Student: The target is a bacterial HicB-like antitoxin domain-containing protein, with this sequence: MVDTAAARSALECGSEAAAAAALANGMRYVVIIEKGASSFGAYVPDLPGCAAVGETREEALRLIRKAVDLHVSSMREHGDPLPEPTSSTEYVQV

The binder is a nanobody, starting as: QVQLVESGGGLVQVGGSLRLSCVVSGSISSILLMGWYRQAPGKRREMVADILNNGKTYYAGSVKGRFTISRDNAKKTSYLQMNNVKPEDTGVYYCRLTASDDYWGQGTQVTVSS

Computed backbone of the complex, before any changes:
């Protein structure tokens, strides 16, 4: 069930960074996924040290979501202030 | 298969020290959290200490200042240094970790004697 024109257009326009956003208590943190030689690293610029590594992009994304949940819930449970999400992403044509 | 092996439990006198270790074996994804829980006879299992993959630590109020959790990521090991132990620290201590799944050790007995 693929409208070829719509599907191709969606893949070409929407196939990038936006899918990596993590949600926590109505807040959104930017997630950066870095492709390595044999693995994928993920980290959250606004949560220092919140990182995960996966063998695939999908695994890294799942693990970083879990990492964010653990870091945020631990901060809330113990009264630590939750950092404001101040990072955003932009693409620049070169 | 993933296994958690605790060691270092035993008998310790009030005011003494004991160091628990938990070694993770098997193939495992990124370890996001390692921790220690304990259960005394007739009581509910309670959190003792957690250490996140960024090194941040959290402690139960009853052990804060006396116990220290640490982790060695290269050895996939967590440690619980128990100082100035009290009778209420008696119980079975369980290693916990969170990765793609959650895992528990079988527990190691700590008995504080006067």
């Amino acid at each position: 069930m693929v409208d070829t024109a719509a599907a191709r257009s969606a893949l070409e326009c929407g196939s990038e960074a936006a899918a990596a956003a993590a949600l926590a208590n109505g807040m959104r943190y930017v997630v950066i996924i870095e492709k390595g030689a044999s693995s994928f690293g993920a980290y959250v610029p606004d949560l220092p040290g919140c990182a995960a590594v996966g063998e695939t992009r999908e695994e890294a994304l799942r693990l970083i979501r879990k990492a964010v949940d653990l870091h945020v819930s631990s901060m809330r449970e113990h009264g630590d202030p939750l950092p404001e999400p101040t990072s955003s992403t932009e693409y620049v044509q070169v | 298969q993933v296994q958690l092996v605790e060691s270092g439990g035993g008998l310790v006198q009030v005011g003494g020290s004991l160091r628990l270790s938990c070694v993770v074996s098997g193939s495992i994804s990124s370890i996001l959290l390692m921790g220690w829980y304990r259960q005394a006879p007739g009581k509910r299992r309670e959190m003792v200490a957690d250490i996140l993959n960024n090194g941040k630590t959290y402690y139960a109020g009853s052990v804060k200042g006396r116990f220290t959790i640490s982790r060695d990521n290269a050895k996939k090991t967590s440690y619980l240094q128990m100082n100035n132990v009290k009778p209420e620290d008696t119980g079975v201590y369980y290693c916990r970790l969170t990765a793609s799944d959650d895992y528990w050790g079988q527990g190691t007995q700590v008995t504080v004697s006067s």

Where do they meet?

Tutor: Mainly along a helical stretch of the target that includes L63, K66, L70, H71, S74 and H78, plus the A51 to V53 strand and loop residues G49 and D80. Numbering runs sequentially along each chain, not by an antibody scheme. All structures and binding outcomes here are computed predictions, not measurements. Each step is compared with the parent sequence, the best so far, and only improvements are kept.

Student: The binder's D101, in CDR3, just grazes target K66. Does D101I make the binder less effective?

Tutor: Yes, less effective, by prediction. Isoleucine also only grazes K66, so the contacts don't explain it. Losing a negative charge near the lysine may matter.

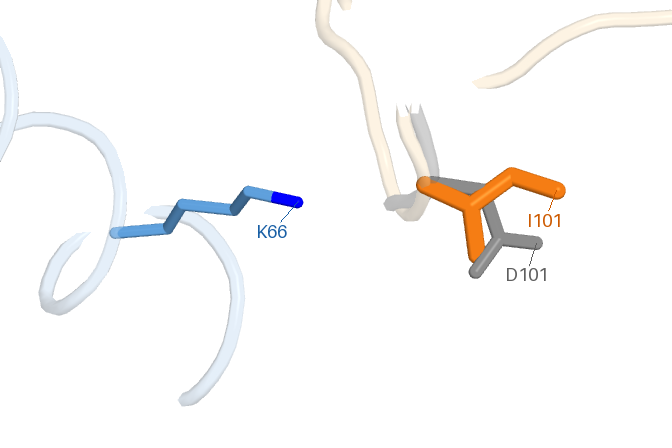
D101I beside target K66, with the old side chain gray, the new one orange and target residues blue. Dashes in these pictures mark polar contacts in a single prediction; the text follows the consensus of the predictions, so the two can differ.

Student: In CDR2, K56 forms a salt bridge with target D80. What's the verdict on K56A?

Tutor: Unfavourable, with weaker predicted binding. Alanine makes no lasting contact, and the lost charge pair is the likely cost.

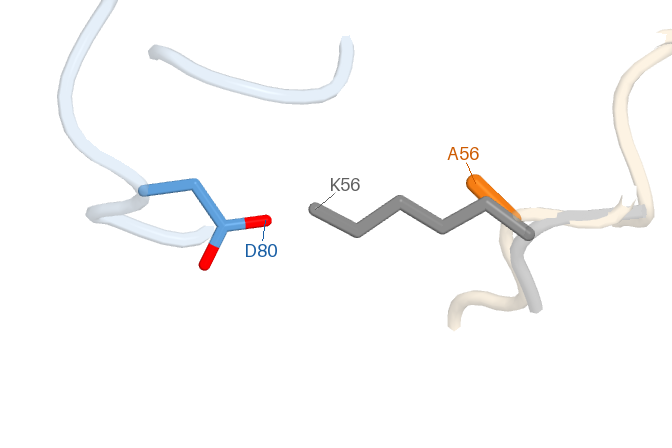
K56A with target D80.

Student: S29 in CDR1 brushes target E59 and L63, and K56 has its bridge. True or false: S29I with K56Y strengthens binding.

Tutor: False; modelled binding weakens. I29 lies against target E55, Y56 against M75, and the binder's L52 reaches L70. But the bridge goes, as do hydrogen bonds from the binder's N53, Y58 and S100. The new packing apparently can't repay those losses, though neither change can be blamed alone.

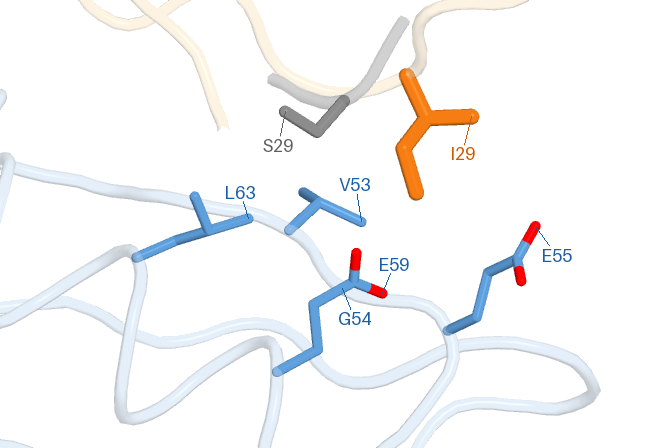
S29I with target E55, E59 and L63.

Student: N53 in CDR2 hydrogen-bonds to target H71 and the backbone of A51. Does N53L make the binder less effective?

Tutor: Yes, far less in the prediction, which finds no reliable binding position. Leucine is about asparagine's size, but its side chain cannot hydrogen-bond, which probably matters against an exposed backbone.

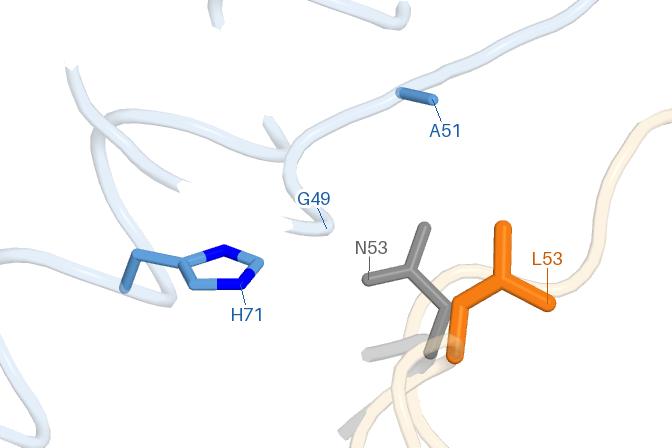
N53L with target G49, A51 and H71.

Student: T98 in CDR3 rests against target K66. What's the verdict on T98I?

Tutor: Favourable: predicted binding improves, and this becomes the parent sequence. I98 touches both K66 and L70, while the binder's L52 gains target S74 and its D102 forms a salt bridge with K66. Replacing a hydroxyl with more hydrocarbon plausibly suits the leucine and the lysine's nonpolar stem.

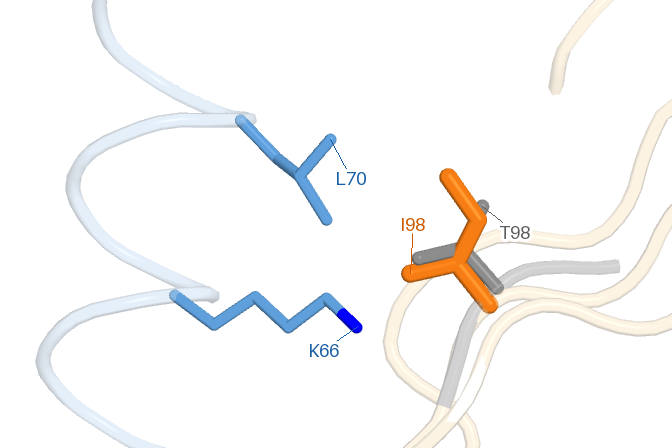
T98I with target K66 and L70.

Student: D102 now has that bridge, and S29 still skims target E59 and L63. True or false: S29Y with D102L strengthens binding.

Tutor: False; predicted binding is much weaker, with no dependable arrangement of the chains. Leucine cannot pair with K66's charge, and tyrosine might crowd CDR1, but this step can't separate the two.

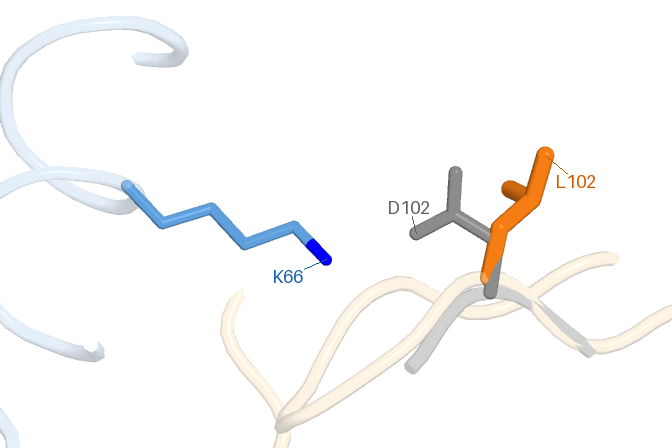
D102L laid onto the parent's pose, with target K66.

Student: With I98 in place, N53 still bonds to target A51 and H71. Does N53L make this parent less effective?

Tutor: Yes, it is predicted to be far less effective, again without a credible pose. The extra CDR3 packing doesn't seem to compensate for those hydrogen bonds.

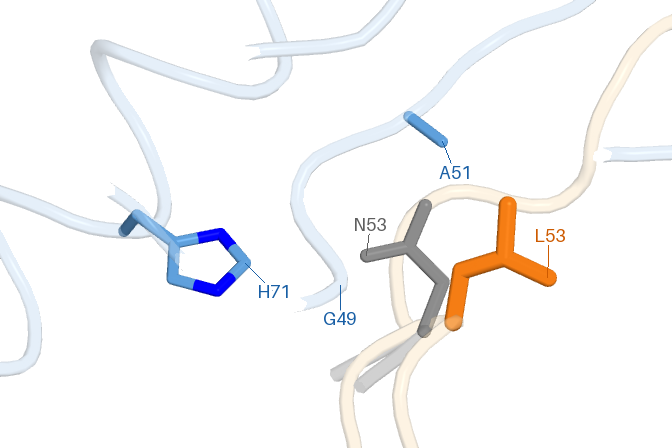
N53L in the I98 background, with target G49, A51 and H71.

Student: What's the verdict on D102N, at the binder's bridge to target K66?

Tutor: Strongly unfavourable in the model, and the binder's placement becomes uncertain. Asparagine keeps nearly the same shape but drops the charge, so the charge is probably what counts.

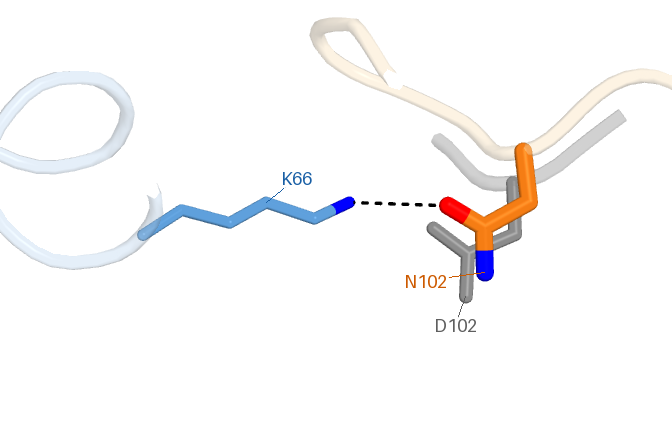
D102N with target K66.

Student: L32 in CDR1 sits against target K66, A67 and L70, and N53 bonds to A51 and H71. True or false: L32H with N53G strengthens binding.

Tutor: False; computed binding is far weaker, and no trustworthy complex emerges. Histidine brings polarity to a greasy patch, while glycine removes the hydrogen-bonding side chain. Either could be responsible.

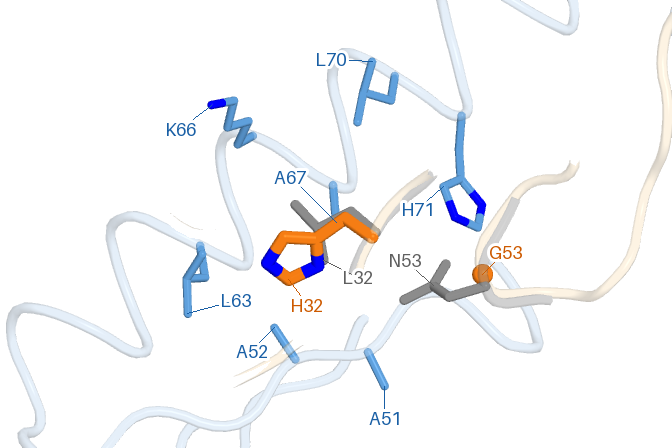
L32H and N53G laid onto the parent's pose, with target A51, K66, A67, L70 and H71.

Student: Next door, L33 touches target L70. Does L33I make the binder less effective?

Tutor: Yes, much less by prediction, with the docking left uncertain. Isoleucine is just as hydrophobic but branches nearer the backbone, so shape may be the issue.

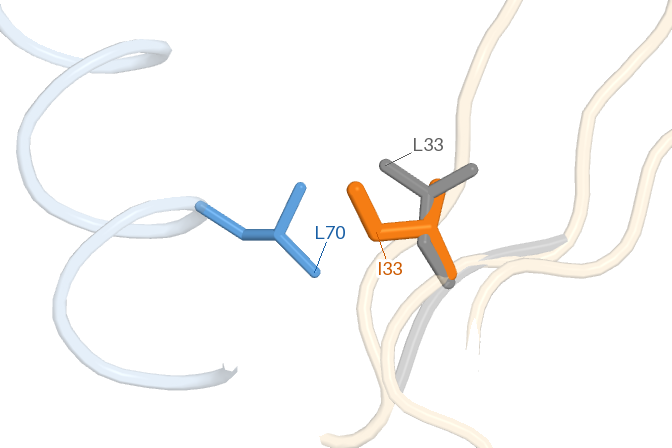
L33I laid onto the parent's pose, with target L70.

Student: The binder's S30 touches target A52 and hydrogen-bonds to V53's backbone, and its L52 contacts target H71 and S74. What's the verdict on S30F with L52F?

Tutor: Favourable: modelled binding improves, and both join the parent sequence. F30 gives up the hydrogen bond but covers target A52 and V53, while F52 spans L70, H71 and S74. The binder's L32 also reaches L63, and its Y59 backbone bonds to H78, though N53 and N54 lose touch with target H71. Broader nonpolar contact likely outweighs the losses, but the credit belongs to the pair.

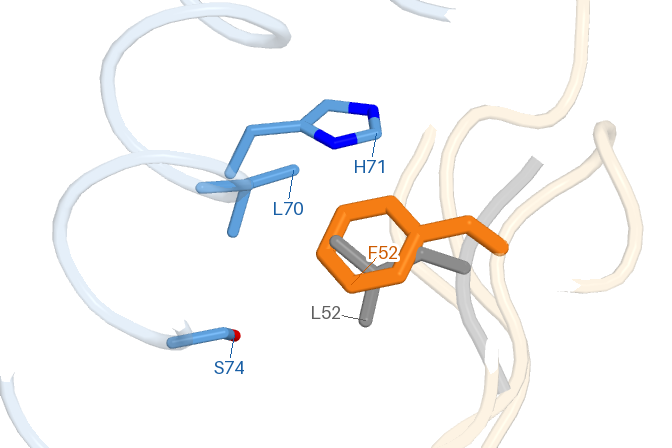
L52F with target L70, H71 and S74.

Student: L33 still leans on target L70. True or false: L33F strengthens binding.

Tutor: False; expected binding falls sharply. The ring hardly reaches L70, and the binder's L32 loses target L63. Together with L33I, this suggests the position needs leucine's particular shape.

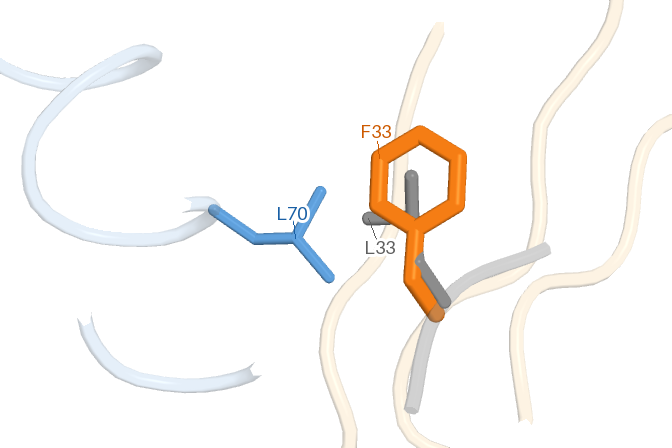
L33F with target L70.

Student: L32 lies against target L63, K66, A67 and L70. Y58 in CDR2 contacts S74 and H78 and hydrogen-bonds to D80. Does L32M with Y58V make the binder less effective?

Tutor: Yes, far less, the model predicts. The binder docks differently, with M32 against target E34, G41 and Y43, and V58 against P48. Disturbing two helix contacts at once probably undermines the original fit, though their shares are unknown.

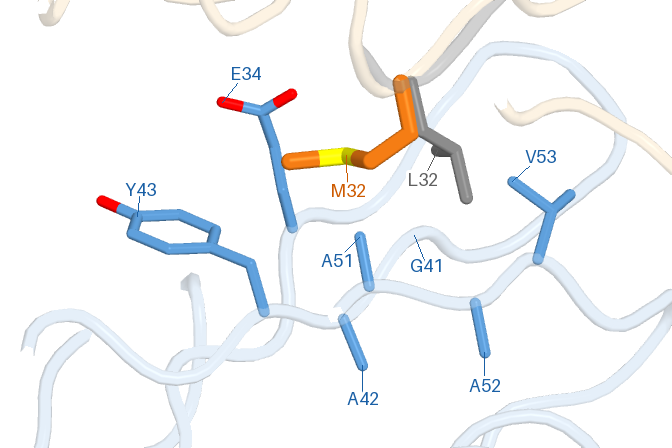
L32M with the old binder laid onto the new pose, near target E34, G41 and Y43.

Student: F30 covers target A52 and V53. What's the verdict on F30I?

Tutor: Unfavourable, with much weaker predicted binding. I30 keeps only A52, and the binder's L32 loses L63, although its N54 gains a hydrogen bond to target P48's backbone. The larger, flat ring seems to fill this space better.

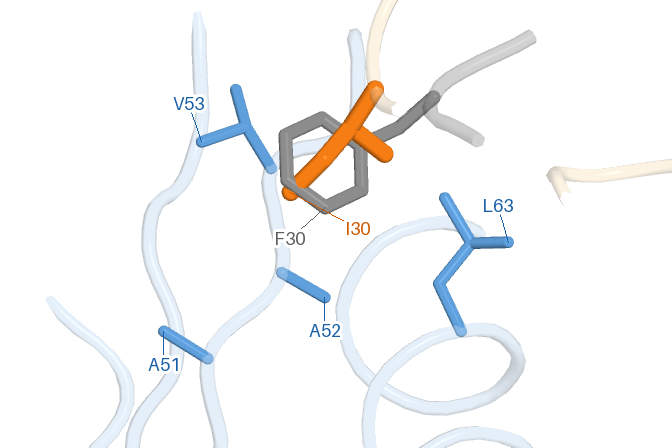
F30I with target A51, A52, V53 and L63.

Student: N54 in CDR2 rests on target G49. True or false: N54A strengthens binding.

Tutor: True, predicted binding improves, and the parent sequence takes A54. It still touches G49, so the contacts offer no explanation. Perhaps a methyl group fits more easily than an amide with no bonding partner on the target.

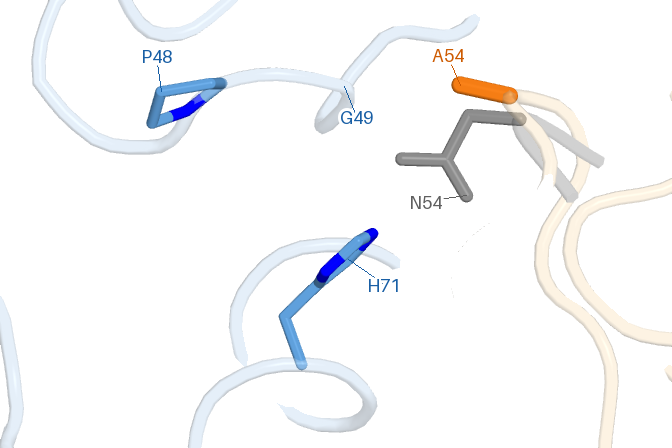
N54A with target P48, G49 and H71.

Student: The backbone of A99, in CDR3, hydrogen-bonds to target K66. Does A99R make the binder less effective?

Tutor: Yes, far less in the model. Arginine forms a salt bridge with target E59 and touches L63, but the binder shifts. Its L32 loses L63, F52 loses S74, and Y58 loses its bond to D80. Accommodating the long side chain seems to cost more than the new bridge gains.

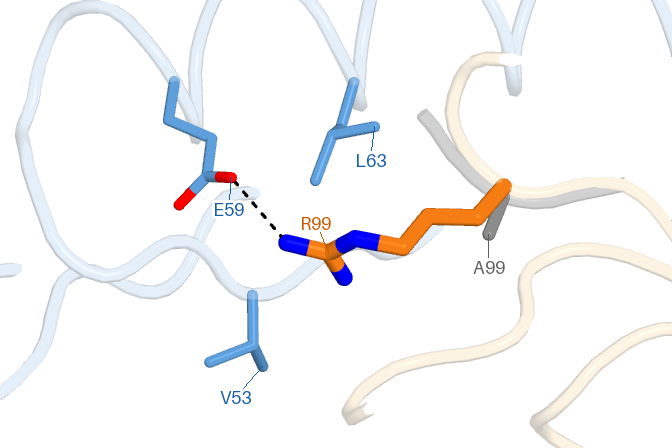
A99R with target V53, E59 and L63.

Student: Which design comes out best overall?

Tutor: The one carrying S30F, L52F, N54A and T98I. It is predicted to bind far better than the start, with a confidently modelled interface: QVQLVESGGGLVQVGGSLRLSCVVSGSISFILLMGWYRQAPGKRREMVADIFNAGKTYYAGSVKGRFTISRDNAKKTSYLQMNNVKPEDTGVYYCRLIASDDYWGQGTQVTVSS

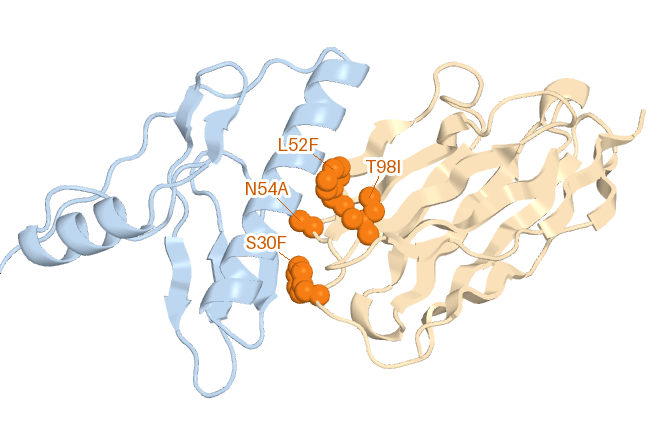
The final complex, with the target pale blue, the binder pale orange and side chains that differ from the start as orange spheres.

Student: So what does this target want from a binder?

Tutor: The predictions favour a well-fitted nonpolar centre with charge pairs on either side. Binder L32, L33, F52 and I98 gather around target L70, while F30 covers the strand at A52 and V53. An aspartate at binder position 102 pairs with target K66, which also bonds to the backbone of binder A99 and S100. Across the site, a lysine at binder position 56 and a tyrosine at 58 hold target D80. Small alanine suits binder position 54, and asparagine is the safest choice at 53, although it has no steady target contact in the final model.

The predictions argue against removing the binder's charges at 56, 101 or 102, putting leucine at 53, reshaping L33, trading F30 for isoleucine, or placing arginine at 99. They favour added hydrophobic bulk only where it extends the existing fit.